# Substitutions in a minibinder against a Fusobacteriaceae head decoration protein

The target was the head decoration protein from Fusobacteriaceae.

Target sequence: MASFERKSYTQERGIKRIQGDMKVVLGKEEVTLETYTALAQSKTDGKFYKYVPGDADKGIIIGLYTGDKIVLTAAGKDVLGTITTQAIVGKEDIKGIDFGTDFTAITQLKQSGIIIVDTIDGTEEA

Starting minibinder sequence: GPPPREPREVSEEELIEGYFWNLIFLFRREGADSRDFRNALRNMFREQGRSADRFLAYFRRYGADDFEEIKRVVREFAREQ

Modelled complex:
């Protein structure tokens, strides 16, 4: 078995564990970010955007947005969000990824430190 | 989920912290010699009007080896402006 899984996982409840998050500057774009939306970092301006599979600039997942649902616009003042790279999460709770068509996303999330489970099967509280 | 909320005004300290982490993430991915990293840094200084000195003062709070290389690059970049 190539990966090590913990004994306890959240069952049908969303992200089980987040090991800290960092404040980052979000890119200006016309999108809504839901909690646990996959975020990519632009190489052009270093800001964080909603992940776009295969995109040359926004196609590498760094982590998951951990803030409350927020509506972003392409103009206006700088906006802060929070991102985590250390979590155990079910596929159903991650937003902005179609796992049926994006076959790179699980590997990218693992490389960031996010462990993906097909079904959340328990909750371990911190 | 809760309803969407409008972005709030952020303090300069919070904004500098946000950009600090943006640069850390980009540096760890691209490295100091990356054209993309250096372009992102240039865009940050130009677009936000921030001096390298103010940004470097924030780095004094951290002593990791990665930060010393980034601080060196930031100083070098500031001299080239």
């Amino acid at each position: 078995m190539a990966s090590f899984e913990r004994k306890s996982y959240t069952q049908e409840r969303g992200i089980k564990r987040i090991q800290g998050d960092m404040k980052v500057v979000l890119g200006k774009e016309e999108v809504t970010l839901e909690t646990y939306t996959a975020l990519a970092q632009s190489k052009t301006d270093g800001k964080f955007y909603k992940y776009v599979p295969g995109d040359a600039d926004k196609g590498i997942i760094i982590g998951l947005y951990t803030g409350d649902k927020i509506v972003l616009t392409a103009a206006g003042k700088d906006v802060l969000g929070t991102i985590t790279t250390q979590a155990i999460v079910g596929k159903e709770d991650i937003k902005g990824i179609d796992f049926g068509t994006d076959f790179t996303a699980i590997t990218q999330l693992k490389q960031s430190g996010i462990i993906i489970v097909d079904t959340i099967d328990g909750t371990e509280e911190a | 989920g809760p309803p969407p909320r409008e972005p709030r005004e952020v303090s300069e300290e919070e904004l500098i912290e946000g950009y600090f982490w943006n640069l850390i993430f980009l540096f760890r991915r691209e490295g100091a010699d990356s054209r993309d990293f250096r372009n992102a840094l240039r865009n940050m200084f130009r677009e936000q009007g921030r001096s390298a000195d103010r940004f470097l003062a924030y780095f004094r709070r951290y002593g990791a080896d990665d930060f010393e290389e980034i601080k060196r690059v930031v100083r070098e970049f500031a001299r080239e402006q």

All structures and binding effects described here were computed, not measured.

## Trial 1

Binder helix 2 was changed from E to D at position 47, where the glutamate had no persistent contact with the target. Predicted binding was essentially unchanged, and the starting design remained the current lead. The aspartate also stayed unengaged, so shortening this side chain while keeping its charge probably disturbed little.

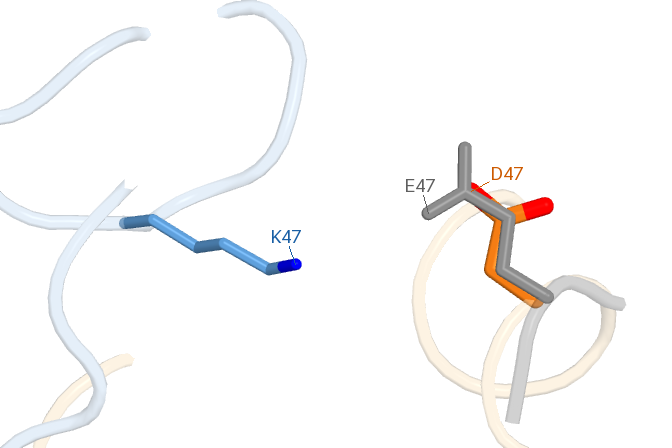
E to D at position 47, with the old side chain in gray, the new one in orange and target K47 in blue. Here and below, any dashes link polar atoms that lie close in one sampled model; the text goes by what most predictions agree on, which may be fewer bonds.

## Trial 2

This trial combined L to W at position 15, F to S at position 25 and Q to Y at position 48. Binder L15 had touched target D78, to which binder Q48 was hydrogen-bonded. F25, in helix 1, had rested against target M22, V24, F48, I62, I83 and T85.

Predicted affinity fell sharply, and the variant was discarded. It could not be placed reliably on the target. A small, polar serine would cover the largely hydrophobic patch poorly, although its effect was not isolated.

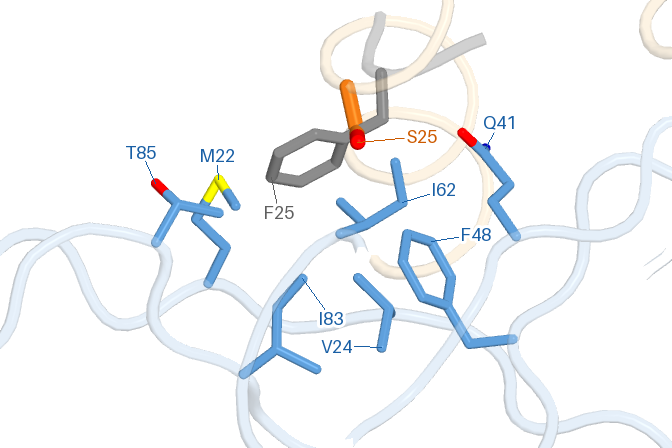
F to S at position 25, with target M22, V24, F48, I62, I83 and T85.

## Trial 3

The substitutions were R to H at position 5, G to W at position 18 and A to S at position 40. Binder R5, in the N-terminal loop, had contacted target D68, and A40, in helix 2, had contacted target D45. G18, in helix 1, had only grazed target K23, V24, V25 and L80.

A large predicted loss followed, leaving the current lead in place. No dependable bound arrangement emerged. Tryptophan may have been too bulky where the helix approached the target's strands, but the other substitutions could have contributed.

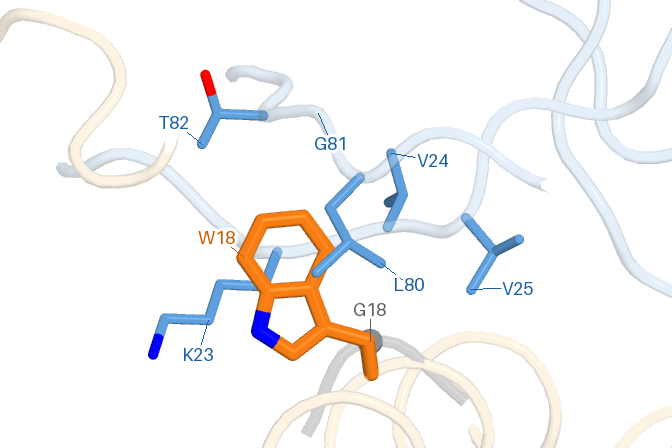
G to W at position 18, with target K23, V24, V25 and L80.

## Trial 4

The binder loop was changed from R to K at position 5, where arginine had lain against target D68. Predicted affinity stayed about level, and the substitution was not kept. Lysine retained that contact and formed a salt bridge with D68, while its backbone hydrogen-bonded to the backbone of target K69 and V71. Either positive side chain apparently served equally well.

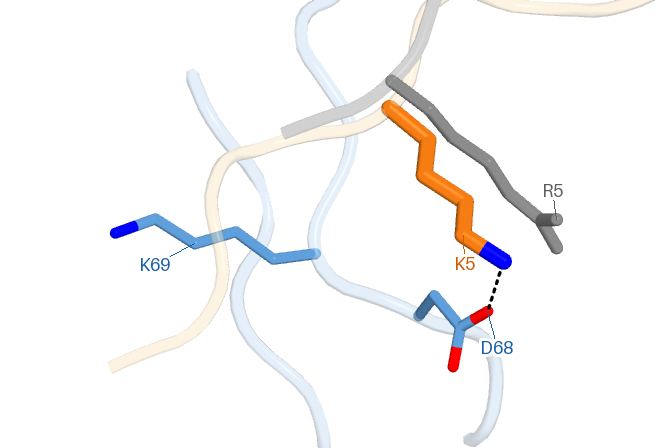
R to K at position 5, with target D68 and K69.

## Trial 5

The same loop was changed from V to H at position 10, where valine had touched target L80. There was no clear predicted gain or loss, so the current lead stood. Histidine lay against target V79 and L80 and hydrogen-bonded to the L80 backbone. Elsewhere, binder E47 gained a salt bridge with target K47 but approached the like-charged target D78, so favorable and unfavorable shifts may have canceled.

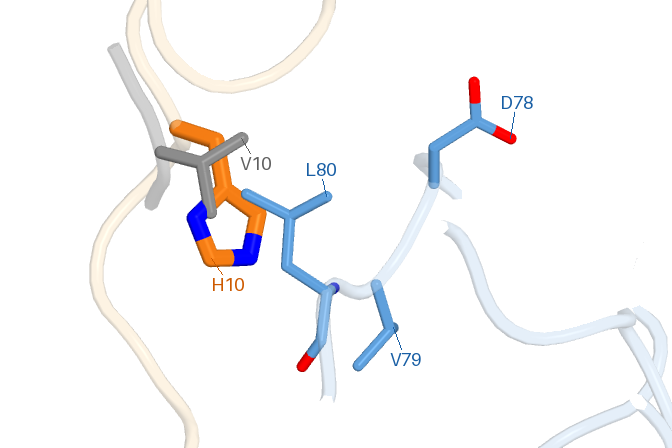
V to H at position 10, with target D78, V79 and L80.

## Trial 6

This variant carried N to F at position 22, R to L at position 29 and D to A at position 36. Binder N22, in helix 1, had hydrogen-bonded to the backbone of target V25 and G46 and touched target F48. Binder R29 had bonded to the backbone of target Q41, and binder D36 had formed a salt bridge with target K43.

Predicted binding was greatly reduced, and the set was dropped. The modelled placement was uncertain. None of the new side chains could supply those polar interactions, a plausible cause that could not be assigned to any single position.

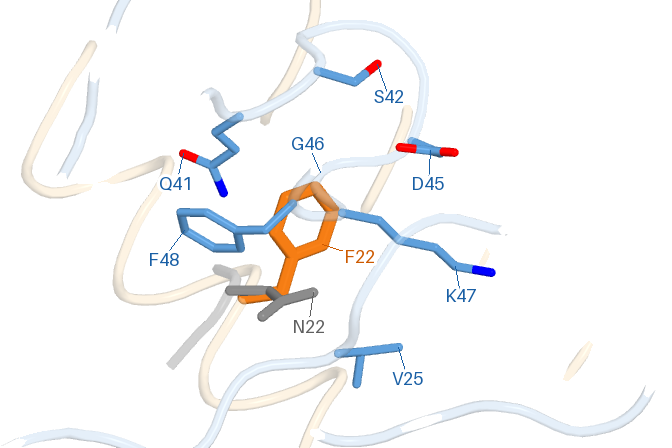
N to F at position 22, with the variant overlaid on the earlier design's pose beside target V25, Q41, G46 and F48.

## Trial 7

Binder helix 2 was changed from Q to D at position 48, where glutamine had hydrogen-bonded to target D78. Predicted affinity rose, and this variant became the current lead.

The aspartate made no lasting target contact. Binder R5 gained a backbone hydrogen bond with target K69, and binder L15 and N43 met target V25 and D45, respectively. Other contacts disappeared, including the salt bridge from binder E14 to target K23. These mixed shifts did not clearly explain the gain.

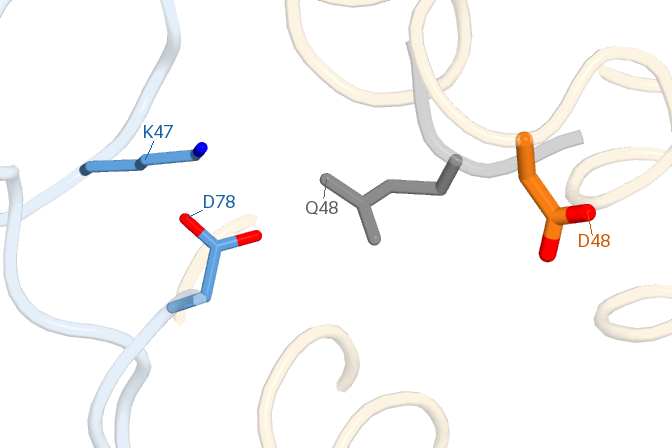
Q to D at position 48, with target K47 and D78.

## Trial 8

Binder helix 1 received Y to P at position 19, F to M at position 25 and E to N at position 30. Y19 had touched target V25, F25 had covered the hydrophobic patch around target F48, and E30 had contacted target K43.

The combination was expected to hurt binding severely and was set aside. No trustworthy complex was obtained. Proline may have distorted the helix, and flexible methionine may have replaced the aromatic ring poorly, but these effects were not separated.

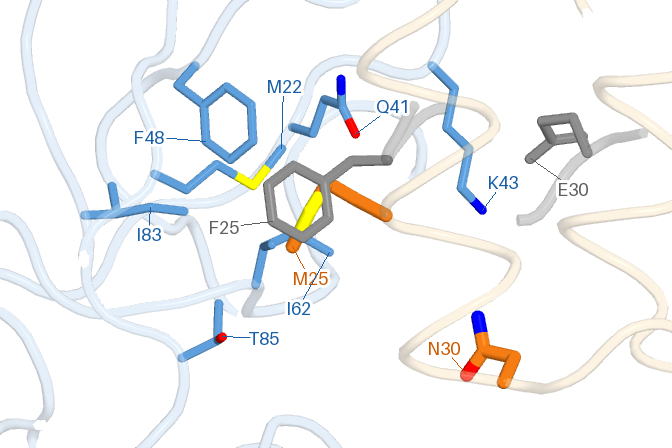
F to M at position 25 and E to N at position 30, with target M22, K43, F48 and I62.

## Trial 9

The sole substitution was G to A at position 18, where the binder had lightly brushed target K23, V24, V25 and L80. Predicted binding was reduced, and the current lead was retained.

The added methyl group settled against target K23, V24 and L80. Binder E14 regained its salt bridge, while binder R5, P7 and L15 lost interactions with target D68, I70 and V25, respectively. The binder may have shifted to accommodate alanine, though the contacts alone did not account for the loss.

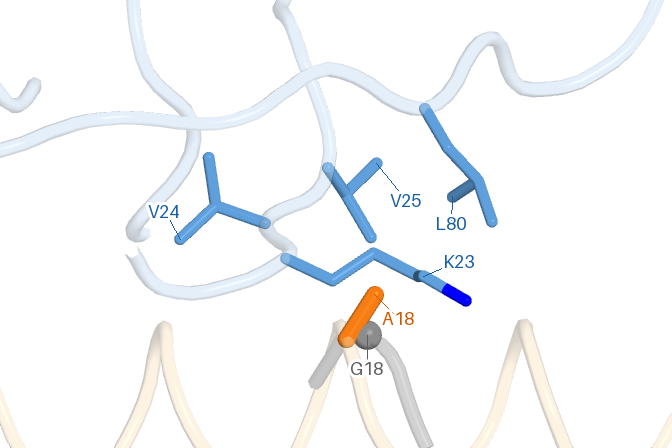
G to A at position 18, with target K23, V24, V25 and L80.

## Trial 10

Here G to A at position 18 was combined with I to L at position 24 and N to V at position 43. Binder G18 had skimmed the target's strands, and I24 had made no stable contact. N43, in helix 2, had hydrogen-bonded to the backbone of target T44 and touched target D45.

The result was a predicted gain, and all three substitutions entered the current lead. Binder A18 met target K23, V24 and L80, binder L24 remained unengaged, and binder V43 kept only the D45 contact. Binder F25 also reached target V24 and I83 again. Because alanine alone had been unfavorable, the gain probably depended on L24, V43 or their interplay with A18.

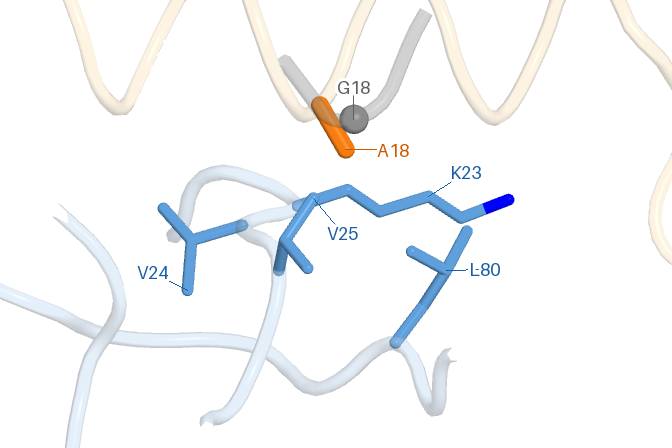
G to A at position 18, shown beside target K23, V24, V25 and L80.

## Trial 11

Binder helix 1 was changed from N to S at position 22. The asparagine had hydrogen-bonded to the backbone of target V25 and G46, nestled against target V25 and F48, and bonded through its own backbone to target Q41.

Predicted affinity fell steeply, so asparagine was kept. Serine preserved the bonds to target V25 and Q41 and the F48 contact, but lost the G46 bond and the close fit against V25. Binder N39 also lost its bond to the backbone of target K43. Serine was probably too short to span the backbone groups that the amide had linked.

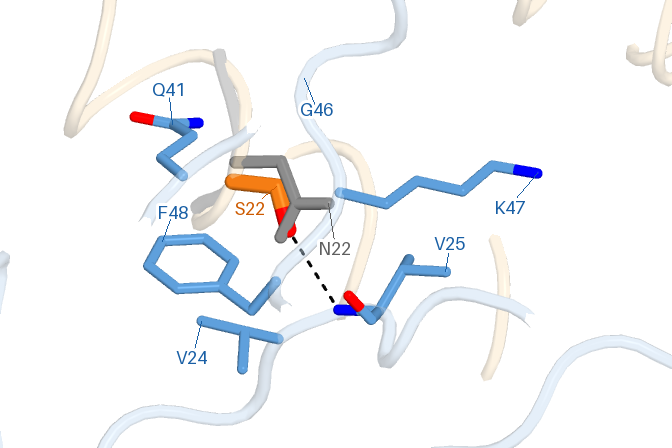
N to S at position 22, with target V25, Q41, G46 and F48.

## Trial 12

The substitutions were E to H at position 14, Y to H at position 19 and F to Y at position 25. Binder E14 had formed a salt bridge with target K23, binder Y19 had touched target V25 and hydrogen-bonded to target D78, and binder F25 had occupied the hydrophobic patch.

The predicted loss was large, and nothing was carried forward. The variant's position on the target was unresolved. Burying a tyrosine hydroxyl among nonpolar groups could have been costly, as could losing the salt bridge, but neither was tested alone.

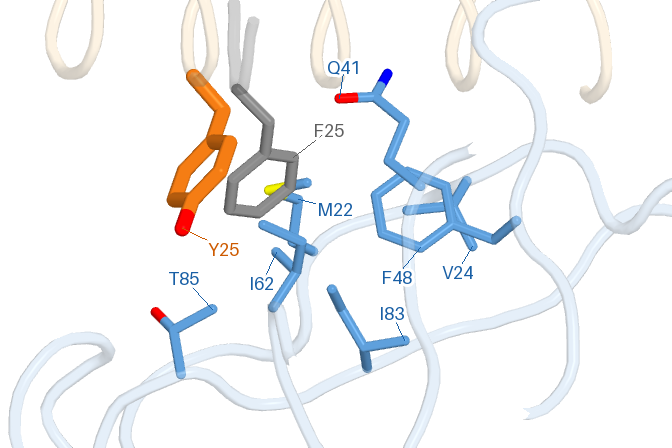
F to Y at position 25, with target M22, V24, F48, I62, I83 and T85.

## Trial 13

This trial joined W to H at position 21, E to Y at position 30 and R to V at position 50. In binder helix 1, W21 had leaned on target M22 and E30 had formed a salt bridge with target K43. R50, in a binder loop, had no regular target contact.

Predicted binding was improved, making this variant the current lead. Binder H21 touched target M22 and K23 and hydrogen-bonded to the K23 backbone. Binder Y30 hydrogen-bonded to target K43, and V50 stayed off the interface. Histidine's bond to the target strand offered a plausible explanation, although no substitution could be credited individually.

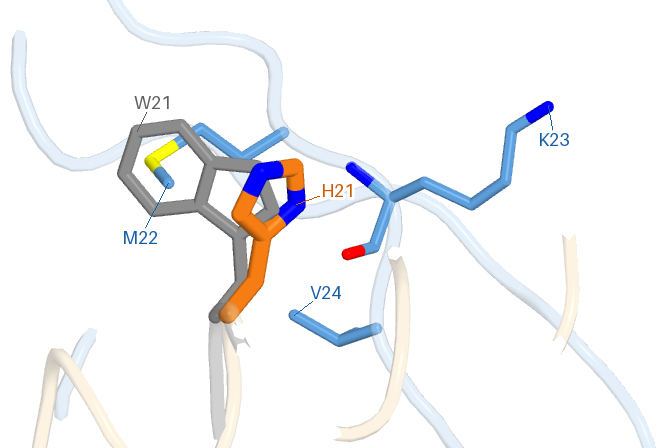
W to H at position 21, with target M22, K23 and V24.

## Trial 14

Binder helix 1 received Y to W at position 19, N to P at position 22 and F to L at position 25. Y19 had contacted target V25, N22 had linked the backbone of target V25 and G46, and F25 had touched target M22, F48, I62, I83 and T85.

Predicted affinity fell, and the current lead stood. Binder W19 spread over target V25, G46 and K47, but proline lacked the side-chain hydrogen bonds and leucine reached only target M22. Binder H21 and E14 also lost their polar links to target K23. These losses probably outweighed the broader tryptophan contact.

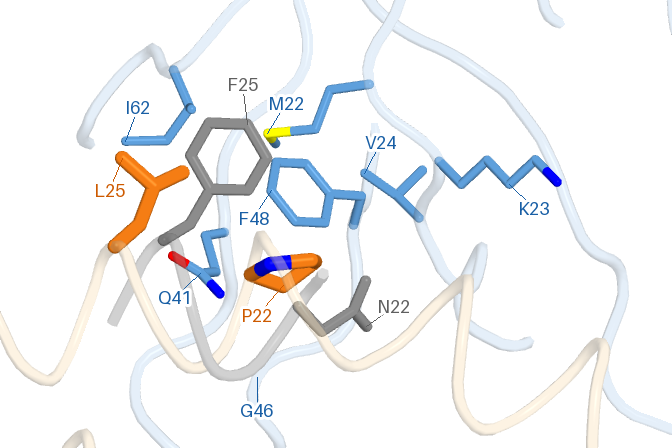
N to P at position 22 and F to L at position 25, with target M22, V24, Q41, G46 and F48.

## Trial 15

The binder loops received P to A at position 4, R to A at position 5 and Y to D at position 62. P4 had made only glancing contact with target V71, and neither R5 nor Y62 consistently touched the target in the current lead. Predicted binding was effectively unchanged, and the set was not adopted. None of the new residues engaged the target, suggesting that these positions contributed little.

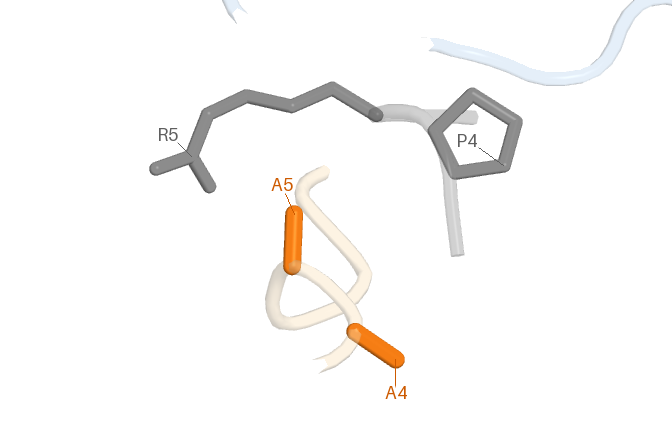
P to A at position 4 and R to A at position 5, with the old binder overlaid on the new pose and no target residue near enough to draw.

## Trial 16

This variant carried V to A at position 10, A to Q at position 18 and N to G at position 22. Binder V10 had touched target L80, binder A18 had fitted against target K23, V24 and L80, and binder N22 had bonded to the backbone of target V25 and G46.

Together they were expected to hurt binding greatly, and they were discarded. No reliable binding mode was found. Glutamine may have crowded the target's strands, while glycine removed the amide and could have loosened the helix; the share of each remained unknown.

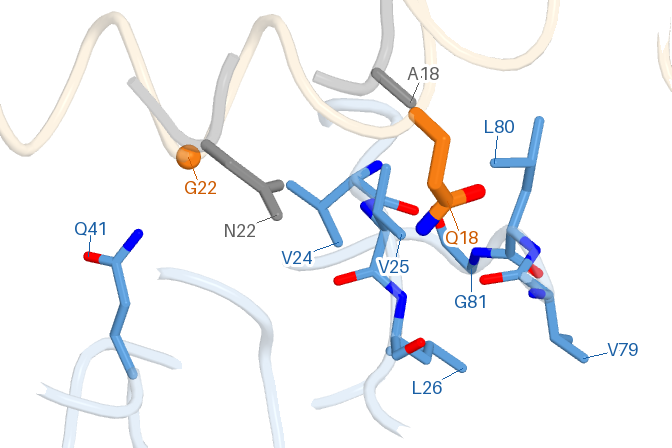
A to Q at position 18 and N to G at position 22, with the variant overlaid on the earlier design's pose beside target V24, V25, Q41 and L80.

## Trial 17

The substitutions were L to F at position 15, F to I at position 25 and L to H at position 26, all in binder helix 1. L15 had just reached target V25, D78 and L80, F25 had covered the hydrophobic patch, and L26 had touched target Q41.

Predicted binding was reduced, and the variant was not kept. Binder F15 made fuller contact with the same neighbors, and H26 hydrogen-bonded to the backbone of target K43, a bond that binder N39 lost. Binder I25 retained target M22 and F48 but missed I62, I83 and T85. Poorer coverage of the patch was a likely, though not isolated, cause.

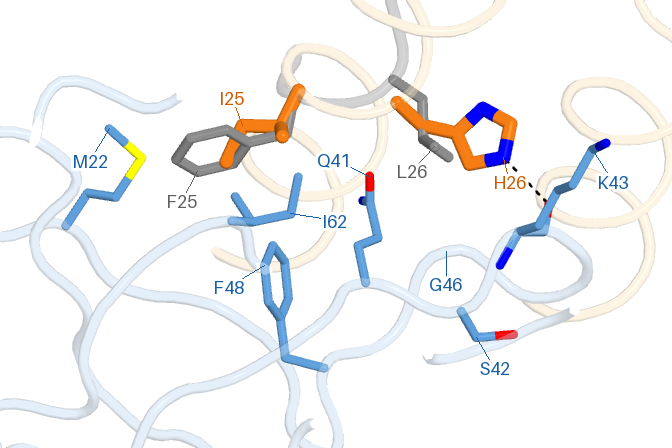
F to I at position 25 and L to H at position 26, with target M22, Q41, K43, F48 and I62.

## Final design and predicted preferences

The overall best design came from trial 13 and showed a large predicted gain over the start. It carried G to A at position 18, W to H at position 21, I to L at position 24, E to Y at position 30, N to V at position 43, Q to D at position 48 and R to V at position 50.

Final sequence: GPPPREPREVSEEELIEAYFHNLLFLFRRYGADSRDFRNALRVMFREDGVSADRFLAYFRRYGADDFEEIKRVVREFAREQ

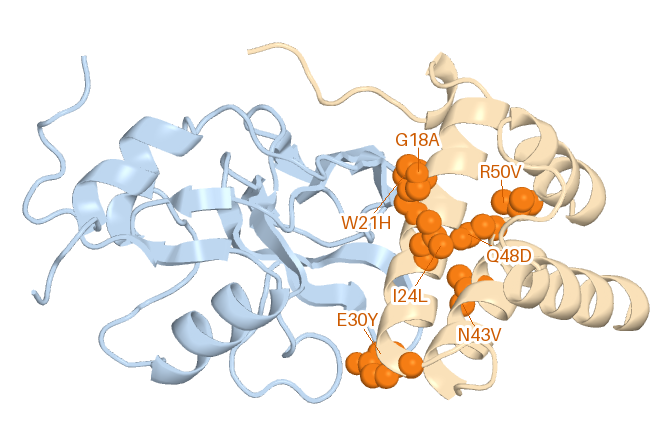
The whole final complex, with the target in pale blue, the binder in pale orange and side chains that differ from the start as orange spheres.

The final interface was modelled with confidence and rested mainly on binder helix 1. The predictions favored asparagine at position 22, bridging the backbone of target V25 and G46, and phenylalanine at position 25, covering target M22, F48, I62, I83 and T85. Every variant that replaced either had lower predicted affinity, although only N22 was tested alone. Histidine at position 21, bonded to the backbone of target K23, was favored as part of a combination.

Around this core, binder V10 and Y19 supplied nonpolar contact with target L80 and V25, binder E14 paired with target K23, and binder Y30, D36 and N39 gave target K43 polar partners. Aspartate was favored over glutamine at binder position 48, where it finally formed a salt bridge with target K47 despite the nearby target D78.

Binder position 18 appeared to need a small residue, and even alanine was accepted only alongside other substitutions. The predictions argued against combinations that put bulk there, introduced proline into helix 1, removed polar partners of target Q41 and K43, or gave up the amide at position 22 or the plain phenyl ring at position 25.